Student: The target is a muconolactone isomerase domain-containing protein from unclassified Chloroflexota.

Target sequence: MQFLVLTKAGTTNLPPQVMLQLVRQTFEMVLEKREPRIKQAFSFAGERAGAFIIEAGSAEELSDIVSNLPFSGVVDVSIHALTTTEQALKTIKNAEQRVAQMAPAMGR

Starting antibody Fv, numbered sequentially along each chain: VH: EVQLQQSGAEVVRSGASVKLSCTASGFTIRFYVIHWVKQRPEKGLEWIGWILRGGITDYVPKFQGKATMTADTSSNTAYLQLSSLTSEDTAVYYCNAVARRFFKLKNYWGQGTLVTVSA VL: DIVMTQSQKFMSTSVGDRVSITCKASQNVGNYLAWYQQKPGQSPKLMIYSASNRYTGVPDRFTGSGSGTDFTLTISNMQSEDLADYFCQQSYNGYYTFGAGTKLELK

Backbone model:
């Protein structure tokens, strides 16, 4: 199962050197592929933010991957479980069919 | 309840060493930057340094060699060791934990530990 | 070292007053400035960070302003529980330094 994990630097009263050190360690971990369940990583151009595509079998596994990122204590994290567009279309088609079965009774 | 509980007051002889502790409850220190701060009434607040996860430290130059910061994530405890104590080391020492968690800055202080250095 | 100067060591005030505490940095620190409150026998408490951001739970009568070298903490409608020492602190260069403090007292 794939997850989109968004990270954004938040304001703190920490020295810039602490932030830079933790961010550098995180980028090195990712580029050296020390966590292979991180499949893709992106830095946002012009923003202090990033995105990871992470493959994990459970919320617990995902939580462990994210908490082991060196910068996890100095960024804000949001997590989005992903599905495919194909599966989303199947869901819509099933909903359309259910609505169509109701509509004949209303003189559709 | 979130708390940083510091070890009790110490009375120690000049030339000795002391090790202070700071234990977190209600949160995990591994996500936090831990600072130590010295306070004397006439001298105000003096920052000692910080310690990061993985044991990475940085110290103000005057405390290099005087202070040693360590942390033990298994006991959720940070430590400050002060060596070669003199009367100038008589002070209250605070631990302070800082992180961003759940889109908010978290900044927690221990209650302080009084260290008194006797002759 | 970046020296943080609070020129007012004591300030006399009354409940309901607007109080302004100033802090000057010896060099440009951008917005890397925090304000702390400390009452006798208690640890410092963070009030303002990044020059103007209120910490969680801090009443909106506390306002931080300024950037660079000149900073102000303003307390509107001062309350009796606001009587304390107030310290500024820079975090610009990796070595935190604190102002000497400004003590609010009743007239």
């Amino acid at each position: 199962m794939q997850f989109l994990v968004l990270t954004k630097a938040g304001t703190t009263n920490l020295p810039p050197q602490v932030m830079l050190q933790l961010v550098r360690q995180t980028f090195e971990m990712v580029l050296e592929k020390r966590e292979p369940r991180i499949k893709q990583a992106f830095s946002f151009a012009g923003e202090r933010a990033g995105a990871f595509i992470i493959e994990a079998g459970s919320a617990e596994e995902l939580s462990d991957i994210v908490s082991n990122l060196p910068f996890s204590g100095v960024v804000d994290v949001s997590i989005h479980a992903l599905t495919t567009t194909e599966q989303a279309l199947k869901t819509i088609k099933n909903a359309e069919q259910r609505v169509a079965q109701m509509a004949p009774a209303m003189g559709r | 309840e979130v708390q940083l509980q510091q070890s009790g007051a110490e009375v120690v002889r000049s030339g000795a060493s002391v090790k202070l502790s700071c234990t977190a409850s209600g949160f995990t220190i591994r996500f936090y930057v831990i600072h130590w701060v010295k306070q004397r009434p006439e001298k105000g607040l003096e920052w000692i340094g910080w310690i990061l996860r993985g044991g990475i430290t940085d110290y103000v130059p005057k405390f290099q060699g005087k202070a040693t910061m360590t942390a033990d994530t298994s006991s959720n405890t940070a430590y400050l060791q002060l060596s070669s104590l003199t009367s100038e080391d008589t002070a209250v020492y605070y631990c302070n934990a800082v992180a961003r968690r759940f889109f908010k800055l978290k900044n927690y202080w221990g209650q302080g530990t009084l260290v008194t250095v006797s002759a | 070292d970046i020296v943080m100067t609070q020129s007012q060591k004591f300030m006399s005030t009354s409940v309901g007053d607007r109080v302004s505490i100033t802090c000057k940095a010896s060099q440009n620190v951008g917005n890397y400035l925090a304000w702390y409150q400390q009452k006798p026998g208690q640890s410092p408490k963070l009030m303002i960070y990044s020059a103007s951001n209120r910490y969680t739970g801090v009443p909106d009568r506390f306002t931080g302003s300024g950037s660079g070298t000149d900073f102000t903490l303003t307390i509107s409608n001062m309350q009796s529980e606001d009587l304390a020492d107030y310290f500024c602190q820079q975090s610009y260069n990796g070595y935190y330094t604190f102002g000497a403090g400004t003590k609010l007292e009743l007239k």

Tutor: All structures and binding effects here come from computational prediction, not laboratory measurement.

Student: Would you keep or drop the mutant with heavy L105→I / light Q89→E / light Y96→W?

Tutor: Drop it; predicted binding suffers greatly. In the starting design, heavy L105 rests on target T12, light Q89 grazes target N13, and light Y96 hydrogen-bonds to that residue's backbone while lying against target P15. The mutant has no reliable pose. Losing the tyrosine hydroxyl or placing a charge near target N13 could hurt, but the edits cannot be separated.

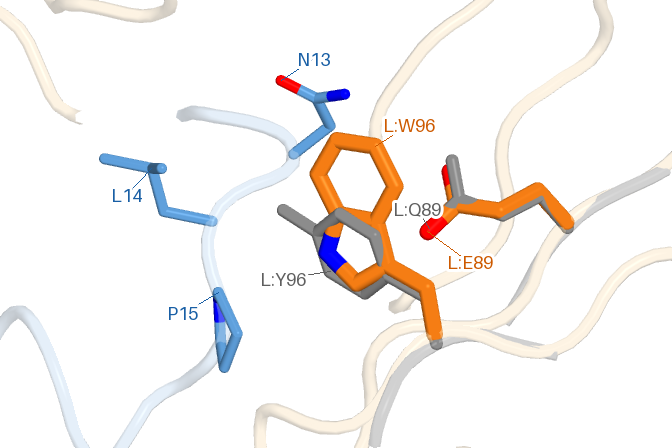
Light Y96→W / light Q89→E laid onto the earlier pose by target N13, L14 and P15, with old side chains gray, new ones orange and target residues blue. Each close-up shows one of several predicted models, with close polar atoms joined by dashes; the description keeps to bonds found in a majority of the models.

Student: Is light S91→L beneficial, detrimental or neutral?

Tutor: Neutral, by prediction, so the incumbent stays. Serine only skims target N13 through P16, whereas leucine packs against target N13, L14 and P15. Light Y49 also reaches target N13, but light Y96 loses its hydrogen bond there, perhaps cancelling the gain.

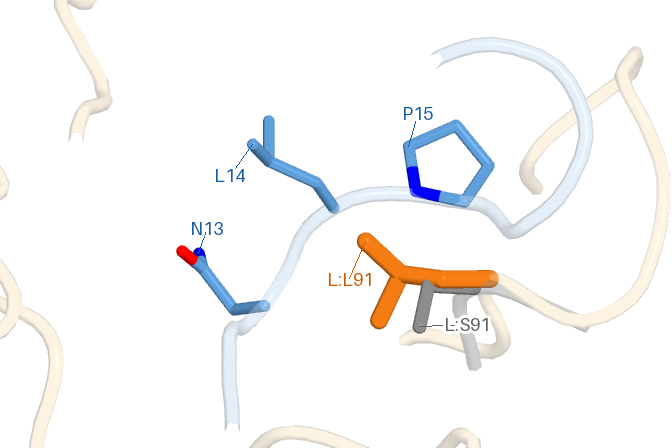
Light S91→L beside target N13, L14 and P15.

Student: Does heavy F31→Y / heavy R100→L / heavy F103→V leave binding intact?

Tutor: No, it is predicted to impair binding severely, and no dependable pose emerges. In the incumbent, heavy F31 touches target S67, and heavy F103 covers target D76 and V77. Heavy R100 lies along target G10, T12 and V74, hydrogen-bonds to the backbone of target T11 and G73, and forms a salt bridge with target D76. Leucine cannot make that bridge, a plausible but unisolated cause.

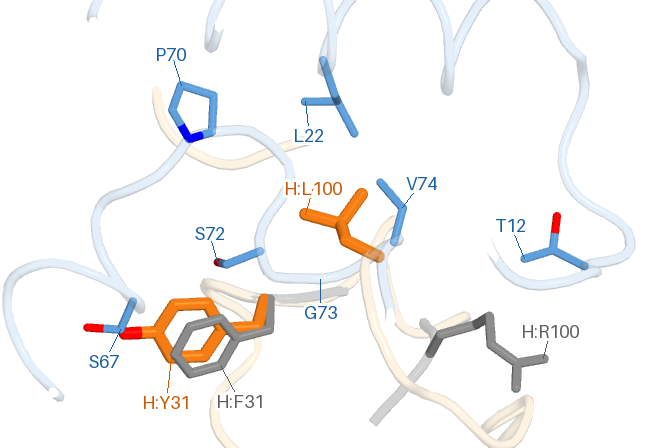
Heavy R100→L / heavy F31→Y laid onto the earlier pose near target T12, S67, G73 and V74.

Student: Keep or drop heavy L52→M / heavy R53→H / light S91→L?

Tutor: Drop it; modelled binding is far worse, with no trustworthy pose. The light edit was neutral alone, which points toward the heavy pair. Heavy L52 sits against target V18, Q21 and L22, while heavy R53 hydrogen-bonds to target S72 and the backbone of target S67. Histidine may be too short to span them.

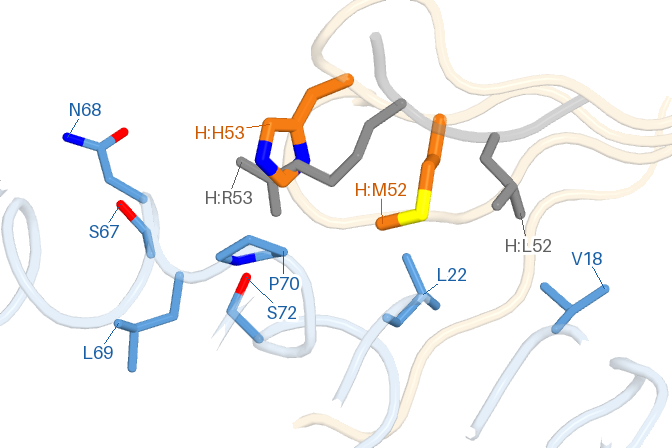
Heavy R53→H / heavy L52→M near target V18, L22, S67 and S72.

Student: Which label fits heavy H35→F?

Tutor: Beneficial, the prediction says, and this becomes the incumbent. Histidine in this CDR-H1 position hardly reaches target L14; phenylalanine packs against both target L14 and P15. A larger, nonpolar ring probably suits those hydrophobic loop residues better.

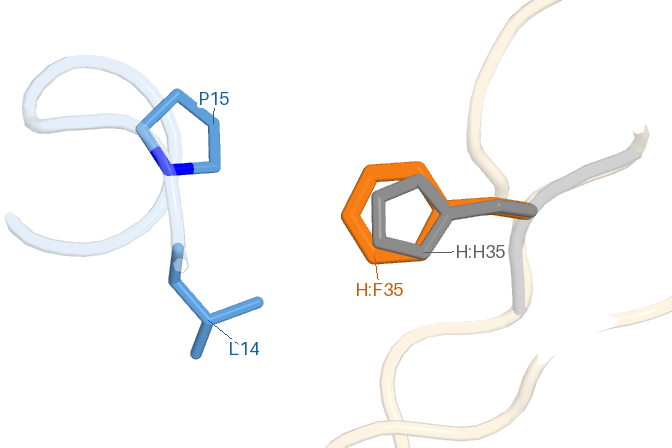
Heavy H35→F beside target L14 and P15.

Student: Does binding survive heavy R100→K / light Y32→A / light N93→L?

Tutor: No, a large loss is predicted, and the pose is uncertain. Lysine keeps the charge of heavy R100 but lacks its branched hydrogen-bonding tip. Alanine removes the light Y32 ring from target P16, while light N93 only brushes target Q17. The first two edits look likelier causes, though neither is isolated.

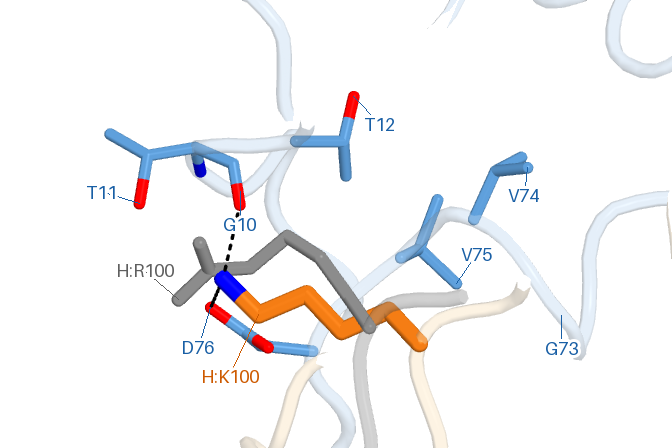
Heavy R100→K near target T11, T12, G73 and D76.

Student: Would you keep heavy W50→Y / heavy L52→F / light S91→T?

Tutor: No; expected binding falls sharply, and the mutant finds no convincing pose. In the incumbent, heavy W50 meets target V18, heavy L52 meets target Q21 and L22, and light S91 skims the target loop around L14. A rigid ring at heavy 52 might crowd the target helix, but that is conjecture.

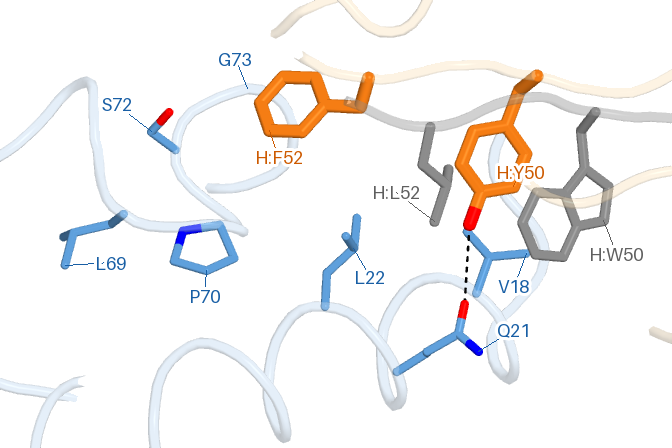
Heavy L52→F / heavy W50→Y near target V18, Q21 and L22.

Student: How would you label heavy R30→T / light Y32→I / light Y49→Q?

Tutor: Strongly detrimental in the prediction. Heavy 30 loses its hydrogen bond to target N68. Light 32 leaves target P16 and just grazes target N13, and light 49 goes from covering target T11 and T12 to skimming T11. Light S91 gains a bond to the backbone of target N13, but heavy R53 loses its bonds to target S67 and S72, and heavy R100 leaves target V74. The smaller side chains seem to loosen both chains' hold.

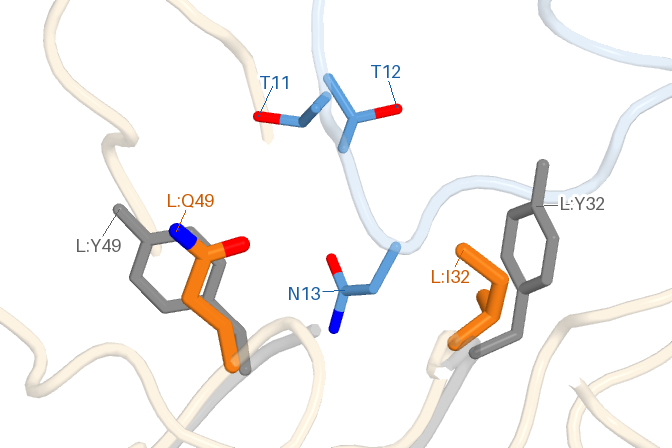
Light Y49→Q / light Y32→I near target T11, T12 and N13, with the old binder laid onto the new pose.

Student: Is binding preserved with heavy F35→H / heavy R100→K / heavy R101→G?

Tutor: No, it is computed to be much weaker, without a credible pose. This reverses the helpful phenylalanine, replaces the arginine that pairs with target D76, and removes heavy R101's faint touch on target S72. Every mutant lacking heavy R100 has fared badly, though always alongside other edits.

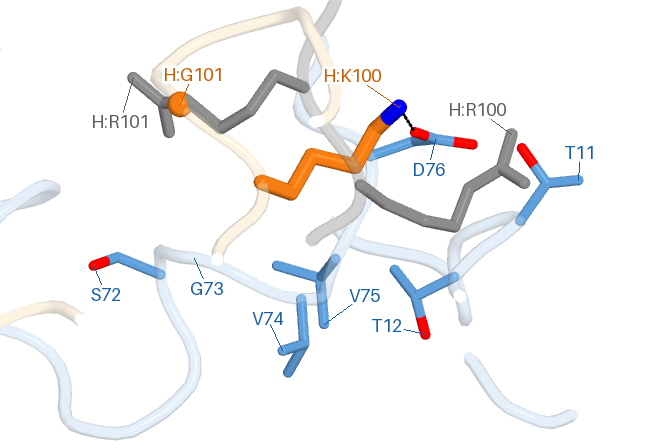
Heavy R100→K / heavy R101→G near target T11, S72, G73 and D76.

Student: Keep or drop heavy D58→G?

Tutor: Drop it; predicted binding suffers. Neither residue at this CDR-H2 position makes lasting contact with the target, so the contacts don't explain the loss.

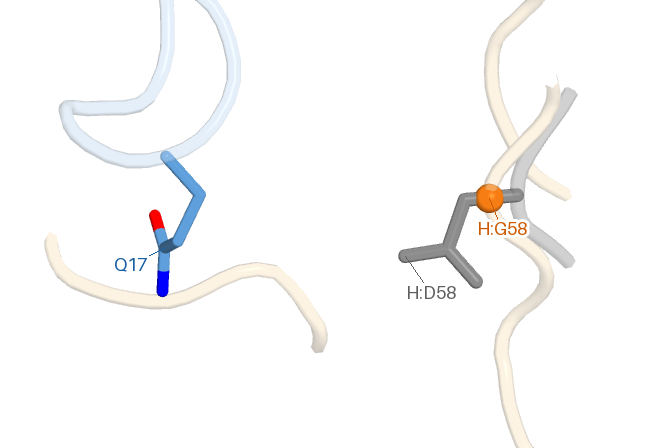
Heavy D58→G with target Q17.

Student: Beneficial, detrimental or neutral for heavy F31→I / heavy W50→L / light N53→I?

Tutor: Beneficial as modelled, and all three edits enter the incumbent. Heavy 31 eases off target S67, heavy L50 keeps the contact with target V18, and light 53 trades a hydrogen bond to target T11 for packing against it. Heavy A99 now meets target G73, and light S91 bonds to the backbone of target N13. Meanwhile heavy L52 leaves target L22, heavy R100 leaves target V74, and light S50 loses a bond to the backbone of target T12. Trimming two aromatics may let the binder settle differently, but no single edit earns the credit.

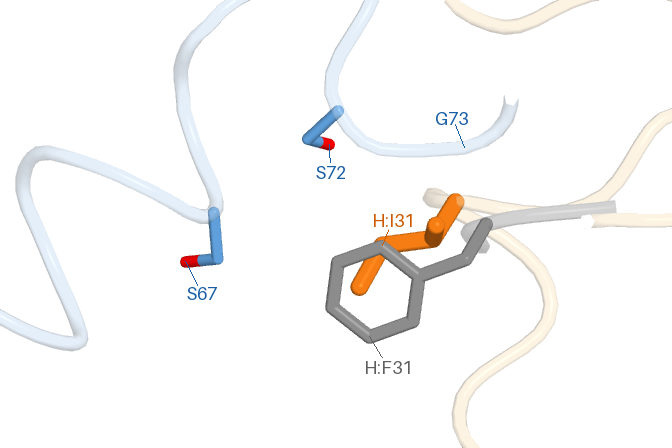
Heavy F31→I near target S67, S72 and G73.

Student: Does heavy F103→K leave binding intact?

Tutor: Yes, predicted binding is essentially untouched, and the incumbent stays. Lysine still lies against target D76 but exchanges packing on target V77 for a hydrogen bond to target S78, while heavy R100 adds packing on target D76. It looks like an even trade.

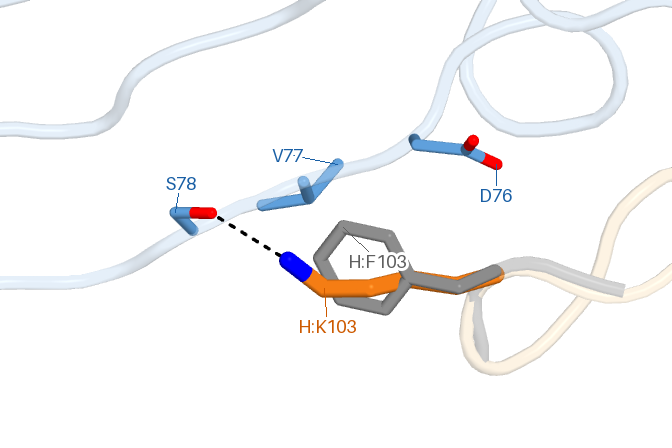
Heavy F103→K beside target D76, V77 and S78.

Student: Would you keep heavy V98→G / heavy R101→Y / light Y32→W?

Tutor: Drop it; binding is expected to weaken. Glycine gives up most of heavy V98's contact with target L14, and heavy 101 loses its touch on target S72. Tryptophan still covers target P16. Heavy R30, I31 and L50 gain packing on target S67, G73 and P15 respectively, apparently without compensating. I suspect the lost cover on target L14.

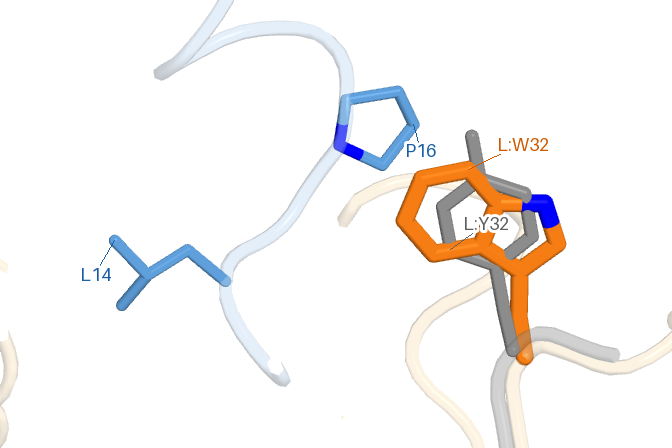
Light Y32→W near target L14 and P16.

Student: What label suits light Y32→K / light S91→T / light Y96→F?

Tutor: Detrimental, according to the prediction. Light 32 leaves target P16, and light Y49 leaves target T12. Light 91 and 96 both exchange hydrogen bonds to the backbone of target N13 for packing. Heavy F35, W47 and L50 close around target P15, but extra nonpolar contact seemingly cannot offset the combined losses.

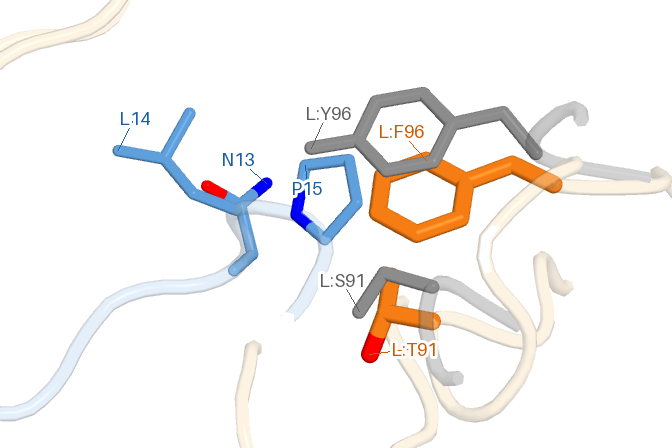
Light Y96→F / light S91→T beside target N13, L14 and P15.

Student: Does binding hold with heavy F35→M / heavy F103→K / light Y92→T?

Tutor: Yes, and it is predicted to improve, so all three edits are kept. Methionine maintains the packing on target L14, lysine again bonds to target S78, and light 92 still grazes target P16 but no longer Q17. Heavy L50 gains packing on target P15, and heavy R100 on target D76. Target N13 gains a hydrogen bond from heavy N107 and loses the one from light S91. Lysine alone was neutral, so the gain presumably needs at least one of the other edits.

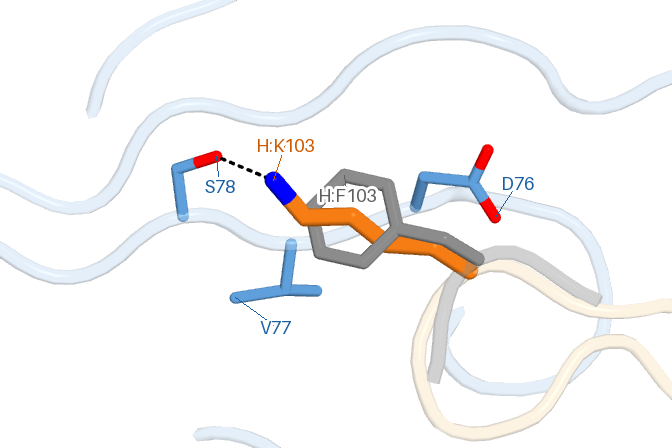
Heavy F103→K beside target D76, V77 and S78.

Student: Which design is best overall?

Tutor: This one, with a confidently modelled interface and far better predicted binding than the start: VH: EVQLQQSGAEVVRSGASVKLSCTASGFTIRIYVIMWVKQRPEKGLEWIGLILRGGITDYVPKFQGKATMTADTSSNTAYLQLSSLTSEDTAVYYCNAVARRFKKLKNYWGQGTLVTVSA VL: DIVMTQSQKFMSTSVGDRVSITCKASQNVGNYLAWYQQKPGQSPKLMIYSASIRYTGVPDRFTGSGSGTDFTLTISNMQSEDLADYFCQQSTNGYYTFGAGTKLELK

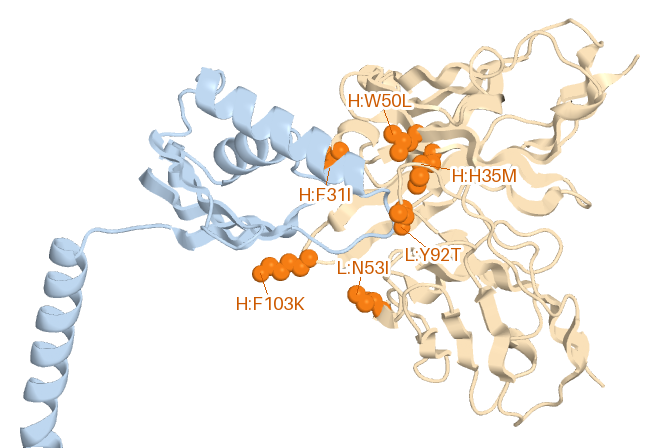
The final complex, with the target pale blue, the binder pale orange and side chains that differ from the start as orange spheres.

Student: What does this target want from a binder?

Tutor: The predictions favor enclosing its loop from T11 to P16. That means nonpolar side chains at heavy 33, 35 and 98 around target L14, with phenylalanine or methionine at heavy 35, and leucines at heavy 50 and 52 against target V18. They favor tyrosines at light 32 on target P16 and light 49 on target T11 and T12, with light Y36 and Y96 hydrogen-bonding to target N13.

Arginines carry the other side: heavy R100 pairs with target D76, while heavy R30 and R53 bond around target S67 to S72. Heavy 103 accepts phenylalanine or lysine.

The predictions discourage glycine at heavy 58 and, though the evidence comes from combined edits, replacing those arginines, stripping cover from target L14 or P16, or giving up the hydroxyl of light Y96.